Researcher: The target is the TnsA endonuclease N-terminal domain-containing protein from Methylophaga.

Its sequence is: MSEPARSIHKKGRKNVIGSFMSAKMQVLVEWESQIERDFMYYLEFDDDVRGYTSQPIRYRYTREDKYKYHFPDFEIFRYSTPKRKFVEIKPLHVTKKTEFIEKTAAIKAQMHTDGFDYSVVTDSQ

The starting minibinder is: SMLKKIVKAMIKNLSRVLKDKKERKQYAKPFLEAIKILEKFNPKDAKEAKKLLKKAFKKKKVSDKDIKKIEKKLEKIVKN

This is the structural model for those sequences.
């Protein structure tokens, strides 16, 4: 069972670069990268997206027979499915590294077992 | 690309946003702010789309022809 995301002082996220007022969530949403900002605007305009939250959970998964923890960047709530969906935002070059690929595979395996969807969103250059 | 996904989502909802008074009030500012992001990528086409959007947001009734014109300009931003 996953635990709630660690609190970063309820005051917001560290390394905040900017923010925008979300019409869907009716709150100021902070972002830490341009990829993250652009993804939030996409979610804002997608009419299948009921809502979204940043840093939704601290997710426990198994890798090399040990428990590990991961903090997805977003959870997305859709009208079309009750299936929980989590998203990680990463620059494309990071996603090509062996450590990232293996970590992602382990997270996806655990997510699949729990009935969750997990995806990685990258920048497009 | 993410910019292409943003534009596609904007186009999908444009008619509703322009024709519904409540939706227009809620989304006019987010649409114009998204255009500013697109301006960094394609300043010329995004500036033209912004001009058309601002004009449309001020109209009491927006025709389907006006909507299609805006859709085409939005598509052009990410096709280059």
């Amino acid at each position: 069972m996953s635990e709630p995301a660690r609190s970063i002082h309820k005051k917001g996220r560290k390394n905040v670069i900017g923010s925008f007022m979300s019409a869907k969530m009716q709150v100021l949403v902070e972002w830490e990268s341009q990829i993250e900002r652009d993804f939030m605007y996409y979610l804002e305009f997608d009419d299948d997206v009921r809502g979204y939250t940043s840093q939704p959970i601290r997710y426990r998964y198994t890798r090399e027979d040990k428990y590990k923890y991961h903090f997805p960047d977003f959870e997305i709530f859709r009208y079309s499915t009750p299936k929980r969906k989590f998203v990680e935002i990463k620059p494309l070059h990071v996603t090509k590294k062996t450590e990232f690929i293996e970590k992602t595979a382990a997270i996806k395996a655990q997510m699949h077992t729990d009935g969750f969807d997990y995806s990685v969103v990258t920048d497009s250059q | 690309s993410m910019l292409k996904k943003i534009v596609k989502a904007m186009i999908k909802n444009l008619s509703r946003v322009l024709k519904d008074k409540k939706e227009r009030k809620q989304y006019a500012k987010p649409f114009l702010e998204a255009i500013k992001i697109l301006e960094k990528f394609n300043p010329k086409d995004a500036k033209e789309a912004k001009k058309l959007l601002k004009k449309a947001f001020k109209k009491k009734k927006v025709s389907d022809k006006d909507i299609k014109k805006i859709e085409k300009k939005l598509e052009k931003i990410v096709k280059n």

Modeller: None of these binders has been made or assayed; all structures and binding effects are predictions.

Researcher: The first design changes the binder's isoleucine 6 to leucine and glutamate 33 to tyrosine. Is it a better binder, a worse one, or equivalent?

Modeller: A worse binder, by prediction. At the start, Ile6 in the binder's first helix rests against the target's Asp38, Tyr41, Tyr42 and Phe45, while Glu33 in the second helix hydrogen-bonds to target Tyr41. The variant has no reliable bound structure, and either replacement could be responsible. The starting sequence remains our baseline.

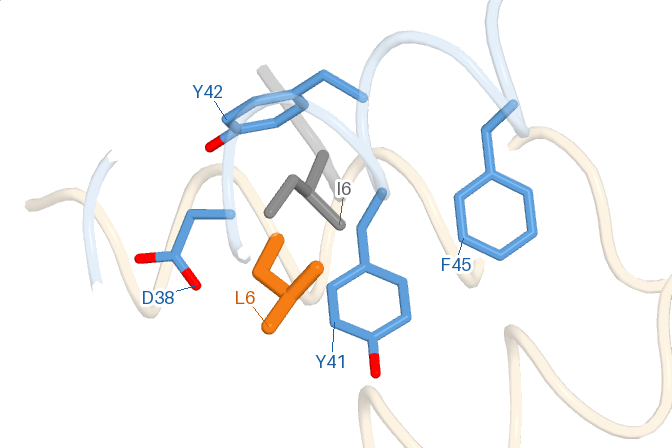
Isoleucine 6 to leucine is shown beside target Asp38, Tyr41, Tyr42 and Phe45, with the old side chain gray, the new one orange and target residues blue. Only one of the repeated predictions is pictured each time, with dashes for its possible hydrogen bonds; the text follows the consensus of the predictions, so the two can differ.

Researcher: Does phenylalanine 31 to leucine improve the binder's affinity?

Modeller: No, predicted affinity drops. Binder Phe31, in the second helix, packs against target Phe45. Leucine is also hydrophobic, but it is smaller and has no ring, so it may fill that space less well. That is an inference, since the variant's placement is uncertain.

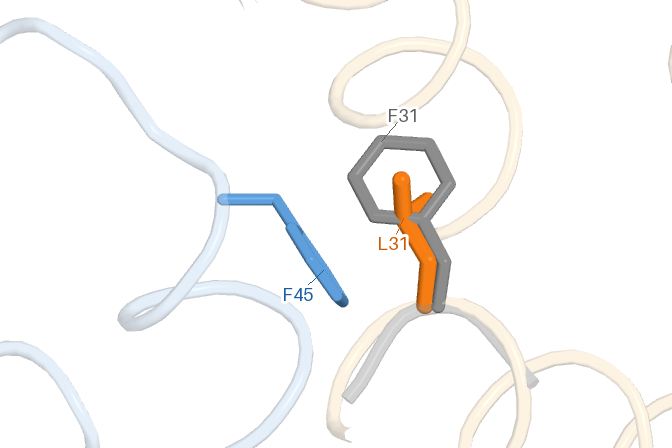
Phenylalanine 31 to leucine is shown with target Phe45.

Researcher: With arginine 16 to lysine and isoleucine 37 to phenylalanine, does the binder lose or gain affinity relative to the baseline?

Modeller: It is predicted to lose affinity. Binder Arg16, in the first helix, only grazes target Asp47, whereas Ile37, in the second, lies against the target's Arg37 and Tyr41. A bulky ring might fit poorly there, but the new contacts are unresolved and the two effects cannot be separated.

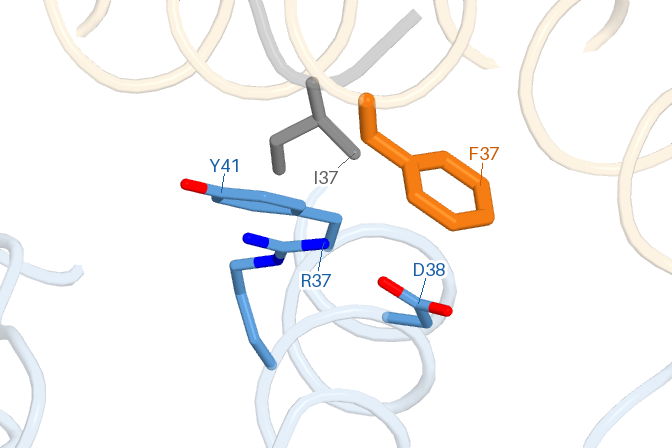
Isoleucine 37 to phenylalanine is shown with target Arg37, Asp38 and Tyr41.

Researcher: Is proline 30 to glutamine tolerated without loss of affinity?

Modeller: No, affinity is lost in the prediction. Pro30, in the binder's second helix, sets its nonpolar ring against target Phe45. No dependable arrangement emerges for the variant, but glutamine's polar amide plausibly makes a poor partner for that aromatic surface.

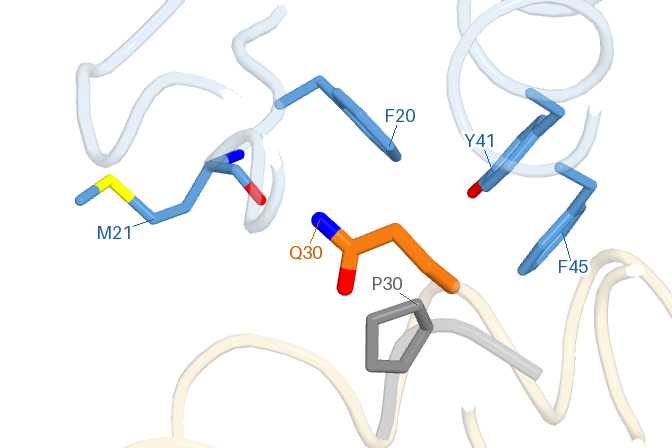
Proline 30 to glutamine is shown with target Phe20, Met21, Tyr41 and Phe45.

Researcher: Evaluate methionine 2 to aspartate: better binder, worse binder, or equivalent?

Modeller: Worse, as modelled. Met2, near the start of the binder's first helix, lies against the target's Asp38, Phe39 and Tyr42. Aspartate would offer those rings less nonpolar surface and bring a negative charge near Asp38, though where it would settle is unclear.

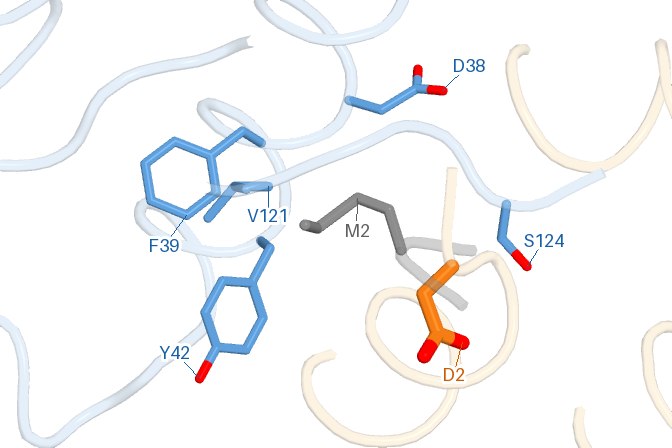
Methionine 2 to aspartate is laid onto the baseline's pose, near target Asp38, Phe39, Tyr42 and Val121.

Researcher: Does affinity improve with lysine 12 to tyrosine and asparagine 13 to aspartate?

Modeller: No, computed affinity falls. Both sit in the binder's first helix. Lys12 forms a salt bridge with target Asp47, and Asn13 touches that residue while hydrogen-bonding to the backbone of target Phe45. Removing a positive charge and adding a negative one could be unfavorable beside Asp47, but there is no trustworthy complex to confirm it or apportion blame.

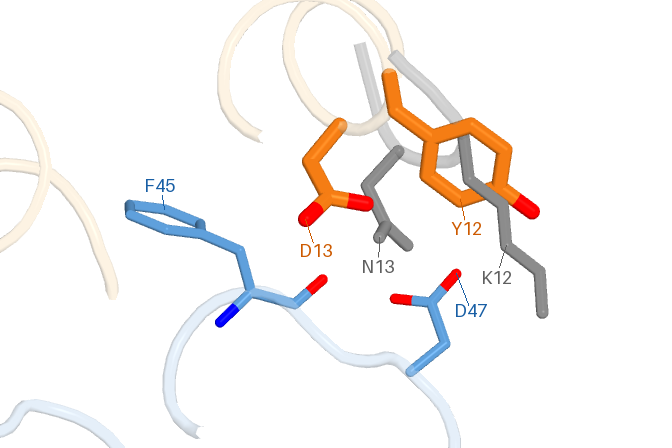
Asparagine 13 to aspartate and lysine 12 to tyrosine are shown with target Phe45 and Asp47.

Researcher: Does isoleucine 6 to leucine, on its own, lose or gain affinity?

Modeller: It loses predicted affinity, so this replacement is unfavorable even with binder Glu33 intact. Leucine has the same atoms as isoleucine but branches farther from the backbone. Its contacts cannot be assigned, yet the result suggests that the patch formed by target Asp38, Tyr41, Tyr42 and Phe45 is sensitive to shape.

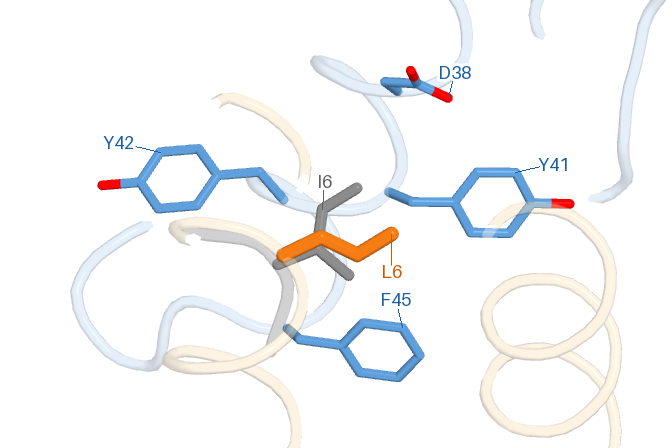
Isoleucine 6 to leucine is shown among target Asp38, Tyr41, Tyr42 and Phe45.

Researcher: Can the binder take alanine 34 to glutamate without losing affinity?

Modeller: No, a loss is expected. Ala34, in the binder's second helix, tucks its methyl group against the target's Tyr41 and Phe45. The variant cannot be placed with confidence. Glutamate probably needs more room, and burying its charge between aromatic rings would cost it favorable contact with water.

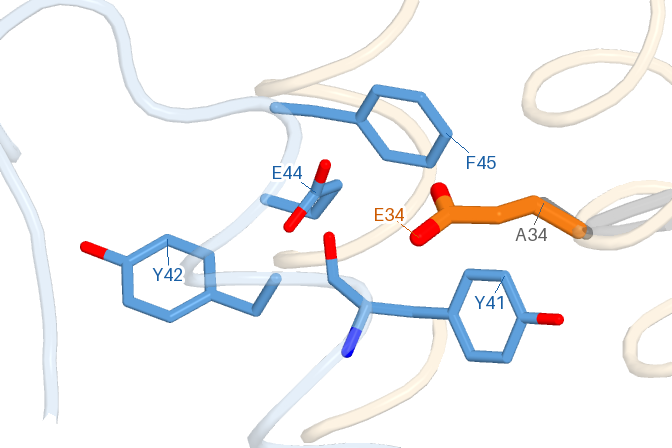
Alanine 34 to glutamate is laid onto the baseline's pose, near target Tyr41, Tyr42, Glu44 and Phe45.

Researcher: How does methionine 2 to glutamate compare: better, worse, or equivalent?

Modeller: It is a worse binder in the prediction, with no settled binding mode. Glutamate comes closer to methionine's length than aspartate does, so reach alone seems unlikely to be the problem. More likely, target Phe39 and Tyr42 favor the nonpolar contact that methionine supplies.

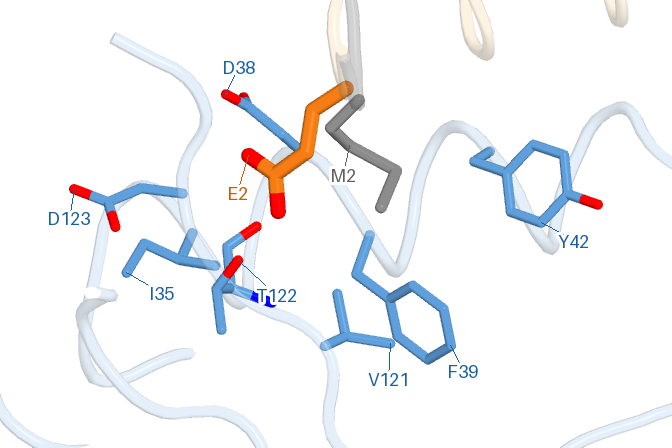
Methionine 2 to glutamate is laid onto the baseline's pose, near target Ile35, Asp38, Phe39 and Tyr42.

Researcher: Do isoleucine 6 to arginine and asparagine 13 to leucine together improve affinity?

Modeller: No, modelled affinity drops. Arginine puts a long, charged side chain where binder Ile6 meets the target's aromatic rings, and leucine's side chain cannot reproduce the hydrogen bond from binder Asn13 to target Phe45. The new geometry is uncertain, and neither replacement can be singled out.

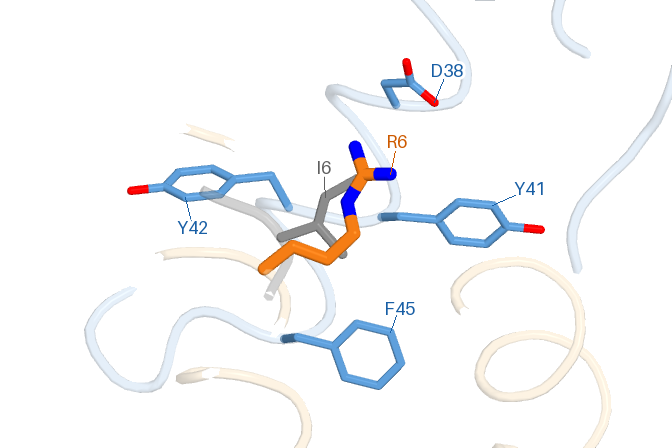
Isoleucine 6 to arginine is shown with target Asp38, Tyr41, Tyr42 and Phe45.

Researcher: Does the lysine 12 to arginine design lose or gain affinity against the baseline?

Modeller: It is computed to lose affinity. Arginine keeps the positive charge and could in principle preserve lysine's salt bridge with target Asp47, yet no convincing complex emerges. The contacts do not explain this result.

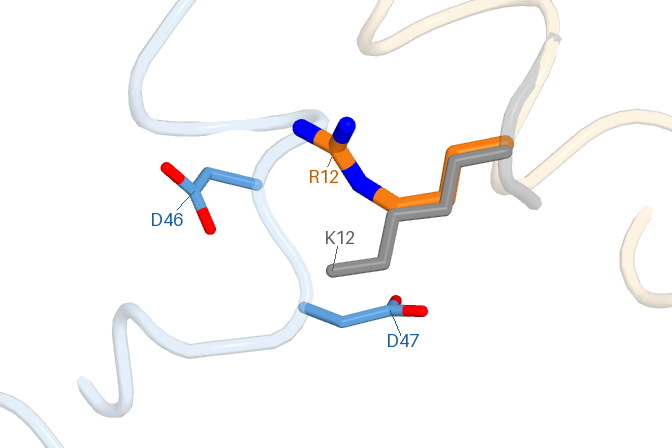
Lysine 12 to arginine is shown with target Asp46 and Asp47.

Researcher: Is methionine 2 to lysine tolerated with no cost in affinity?

Modeller: No, predicted affinity is lost. Lysine might seem a good partner for target Asp38, but the variant has no well-defined position. Charges of both signs fare worse than methionine, which suggests that its uncharged packing against target Phe39 and Tyr42 is what matters.

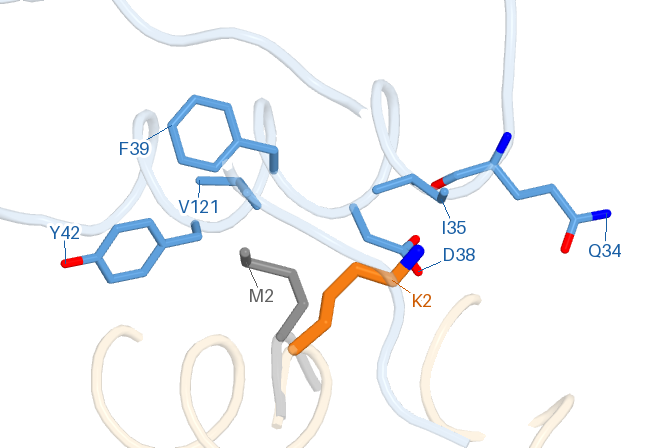
Methionine 2 to lysine is laid onto the baseline's pose, near target Ile35, Asp38, Phe39 and Tyr42.

Researcher: Evaluate lysine 12 to glutamate: better, worse, or equivalent?

Modeller: Worse for predicted binding. Glutamate cannot form lysine's salt bridge with target Asp47 and might be repelled, although its contacts are undetermined. Since arginine also fares worse, charge can be only part of the explanation. The baseline is still the starting sequence.

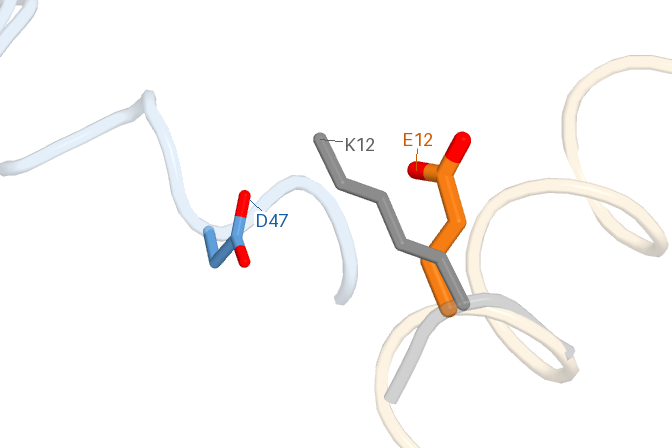
Lysine 12 to glutamate is laid onto the baseline's pose, near target Asp47.

Researcher: Does pairing tyrosine 27 to arginine with glutamate 33 to tyrosine improve affinity?

Modeller: No, affinity is expected to drop. In the binder's second helix, Tyr27 leans on the target's Ala23 and Phe45, and Glu33 hydrogen-bonds to target Tyr41. The design may disturb the packing, the hydrogen bond or both; its modelled complex is too uncertain to say.

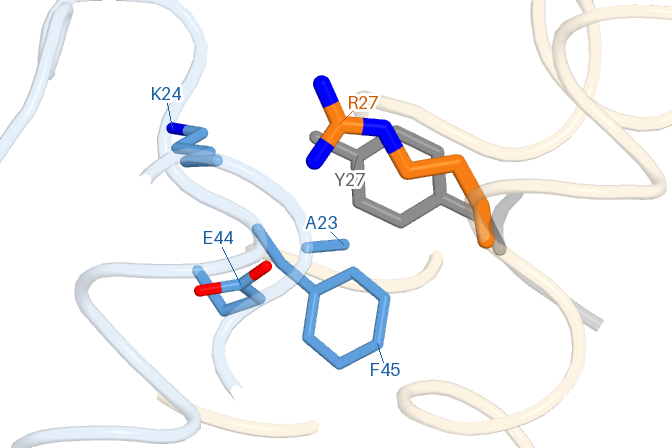
Tyrosine 27 to arginine is shown with target Ala23, Lys24, Glu44 and Phe45.

Researcher: Does proline 30 to leucine lose or gain affinity?

Modeller: It gains predicted affinity by a large margin. Where binder Pro30 touches only target Phe45, Leu30 also reaches the target's Phe20, Tyr41 and Glu44. Elsewhere, a hydrogen bond appears between the backbones of binder Ser1 and target Gln125.

The likely reason is that a larger nonpolar side chain covers aromatic surface that proline cannot reach. Removing proline may also help the helix, but glutamine removes it too and fares worse, so the new side chain's character appears decisive. This design becomes the baseline.

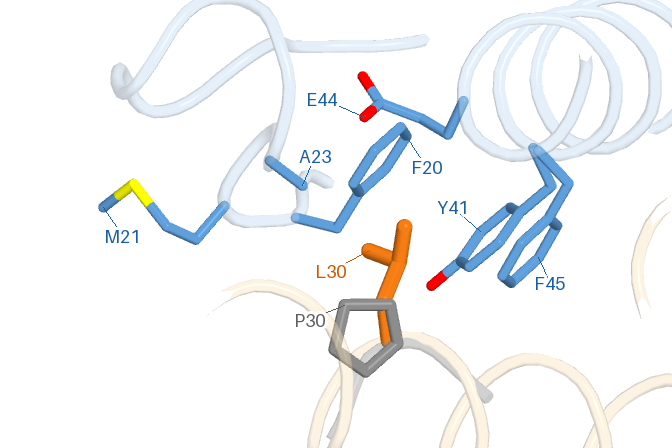
Proline 30 to leucine is shown with target Phe20, Met21, Ala23, Tyr41, Glu44 and Phe45.

Researcher: On that baseline, are asparagine 13 to phenylalanine and phenylalanine 31 to tyrosine tolerated without loss of affinity?

Modeller: Yes, and predicted affinity even improves. In the baseline, binder Asn13 hydrogen-bonds to target Asp47 and to the backbone of target Phe45. Phe13 gives up those bonds and packs against both residues instead. Binder Tyr31 keeps the contact with target Phe45 that Phe31 makes.

An extra ring beside Phe45 may outweigh hydrogen bonds that must compete with water, but neither replacement is examined alone, so the credit belongs to the pair. Both join Leu30 in the baseline.

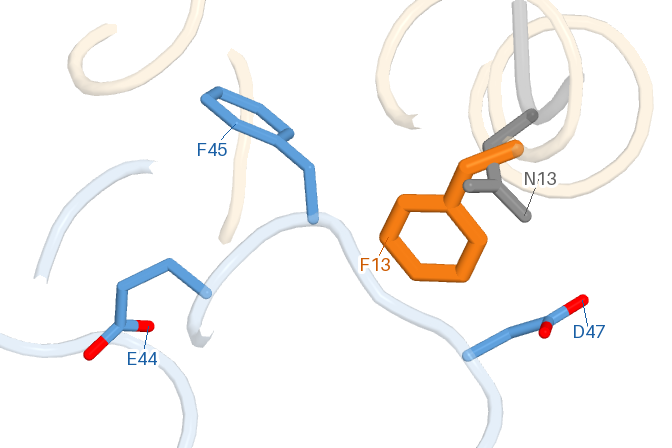
Asparagine 13 to phenylalanine is shown with target Glu44, Phe45 and Asp47.

Researcher: Evaluate tyrosine 27 to methionine with isoleucine 37 to tyrosine: better binder, worse binder, or equivalent?

Modeller: A far worse binder, by prediction. In the baseline, binder Tyr27 rests on target Ala23, and binder Ile37 on the target's Arg37 and Tyr41. The variant yields no credible placement. Both designs with a ring at binder position 37 fare worse, hinting at limited room, but each carries another replacement that could be the cause. The baseline stays as it is.

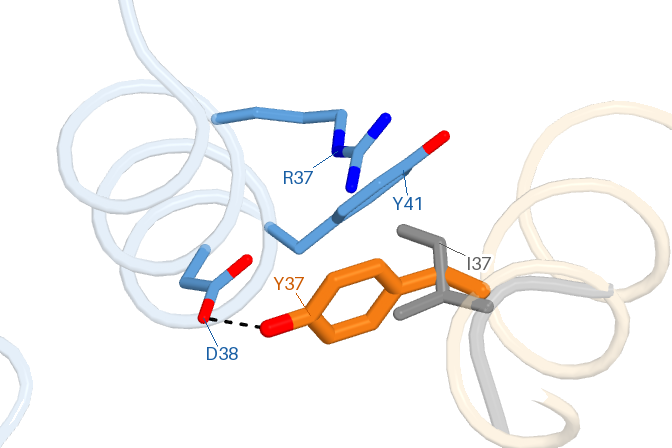
Isoleucine 37 to tyrosine is shown with target Arg37, Asp38 and Tyr41.

Researcher: Which design is best overall?

Modeller: The one combining proline 30 to leucine, asparagine 13 to phenylalanine and phenylalanine 31 to tyrosine. It is predicted to bind far better than the start, and its interface is modelled with confidence.

Its sequence is: SMLKKIVKAMIKFLSRVLKDKKERKQYAKLYLEAIKILEKFNPKDAKEAKKLLKKAFKKKKVSDKDIKKIEKKLEKIVKN

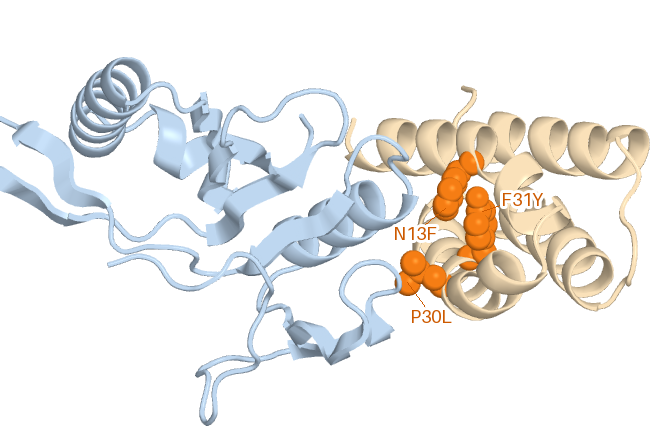
The whole final complex is shown with the target pale blue, the binder pale orange and the side chains that differ from the start as orange spheres.

Researcher: What does this target want from a binder?

Modeller: The predictions favor two helices covering the target's aromatic patch of Tyr41, Tyr42 and Phe45 with closely fitted, mostly nonpolar side chains. The clearest preference is for leucine at binder position 30, which extends the contact to target Phe20. Binder Phe13 and Tyr31 are favored as a pair, surrounding target Phe45 along with the binder's Ala9, Met10 and Ala34. Single replacements support keeping methionine at binder position 2, isoleucine at 6, an aromatic ring at 31 and alanine at 34.

Around that core, the best design retains Tyr27, Ile37 and Glu33, with its hydrogen bond to target Tyr41, though none of these is changed in isolation. It also keeps Lys12, which is preferred to arginine or glutamate in the starting design, although its salt bridge is absent from the final interface.

The predictions argue against charge at binder position 2, glutamine at 30 and glutamate at 34. They also warn against assuming that a similar side chain is safe: leucine, so favorable at position 30, lowers predicted affinity at both 6 and 31.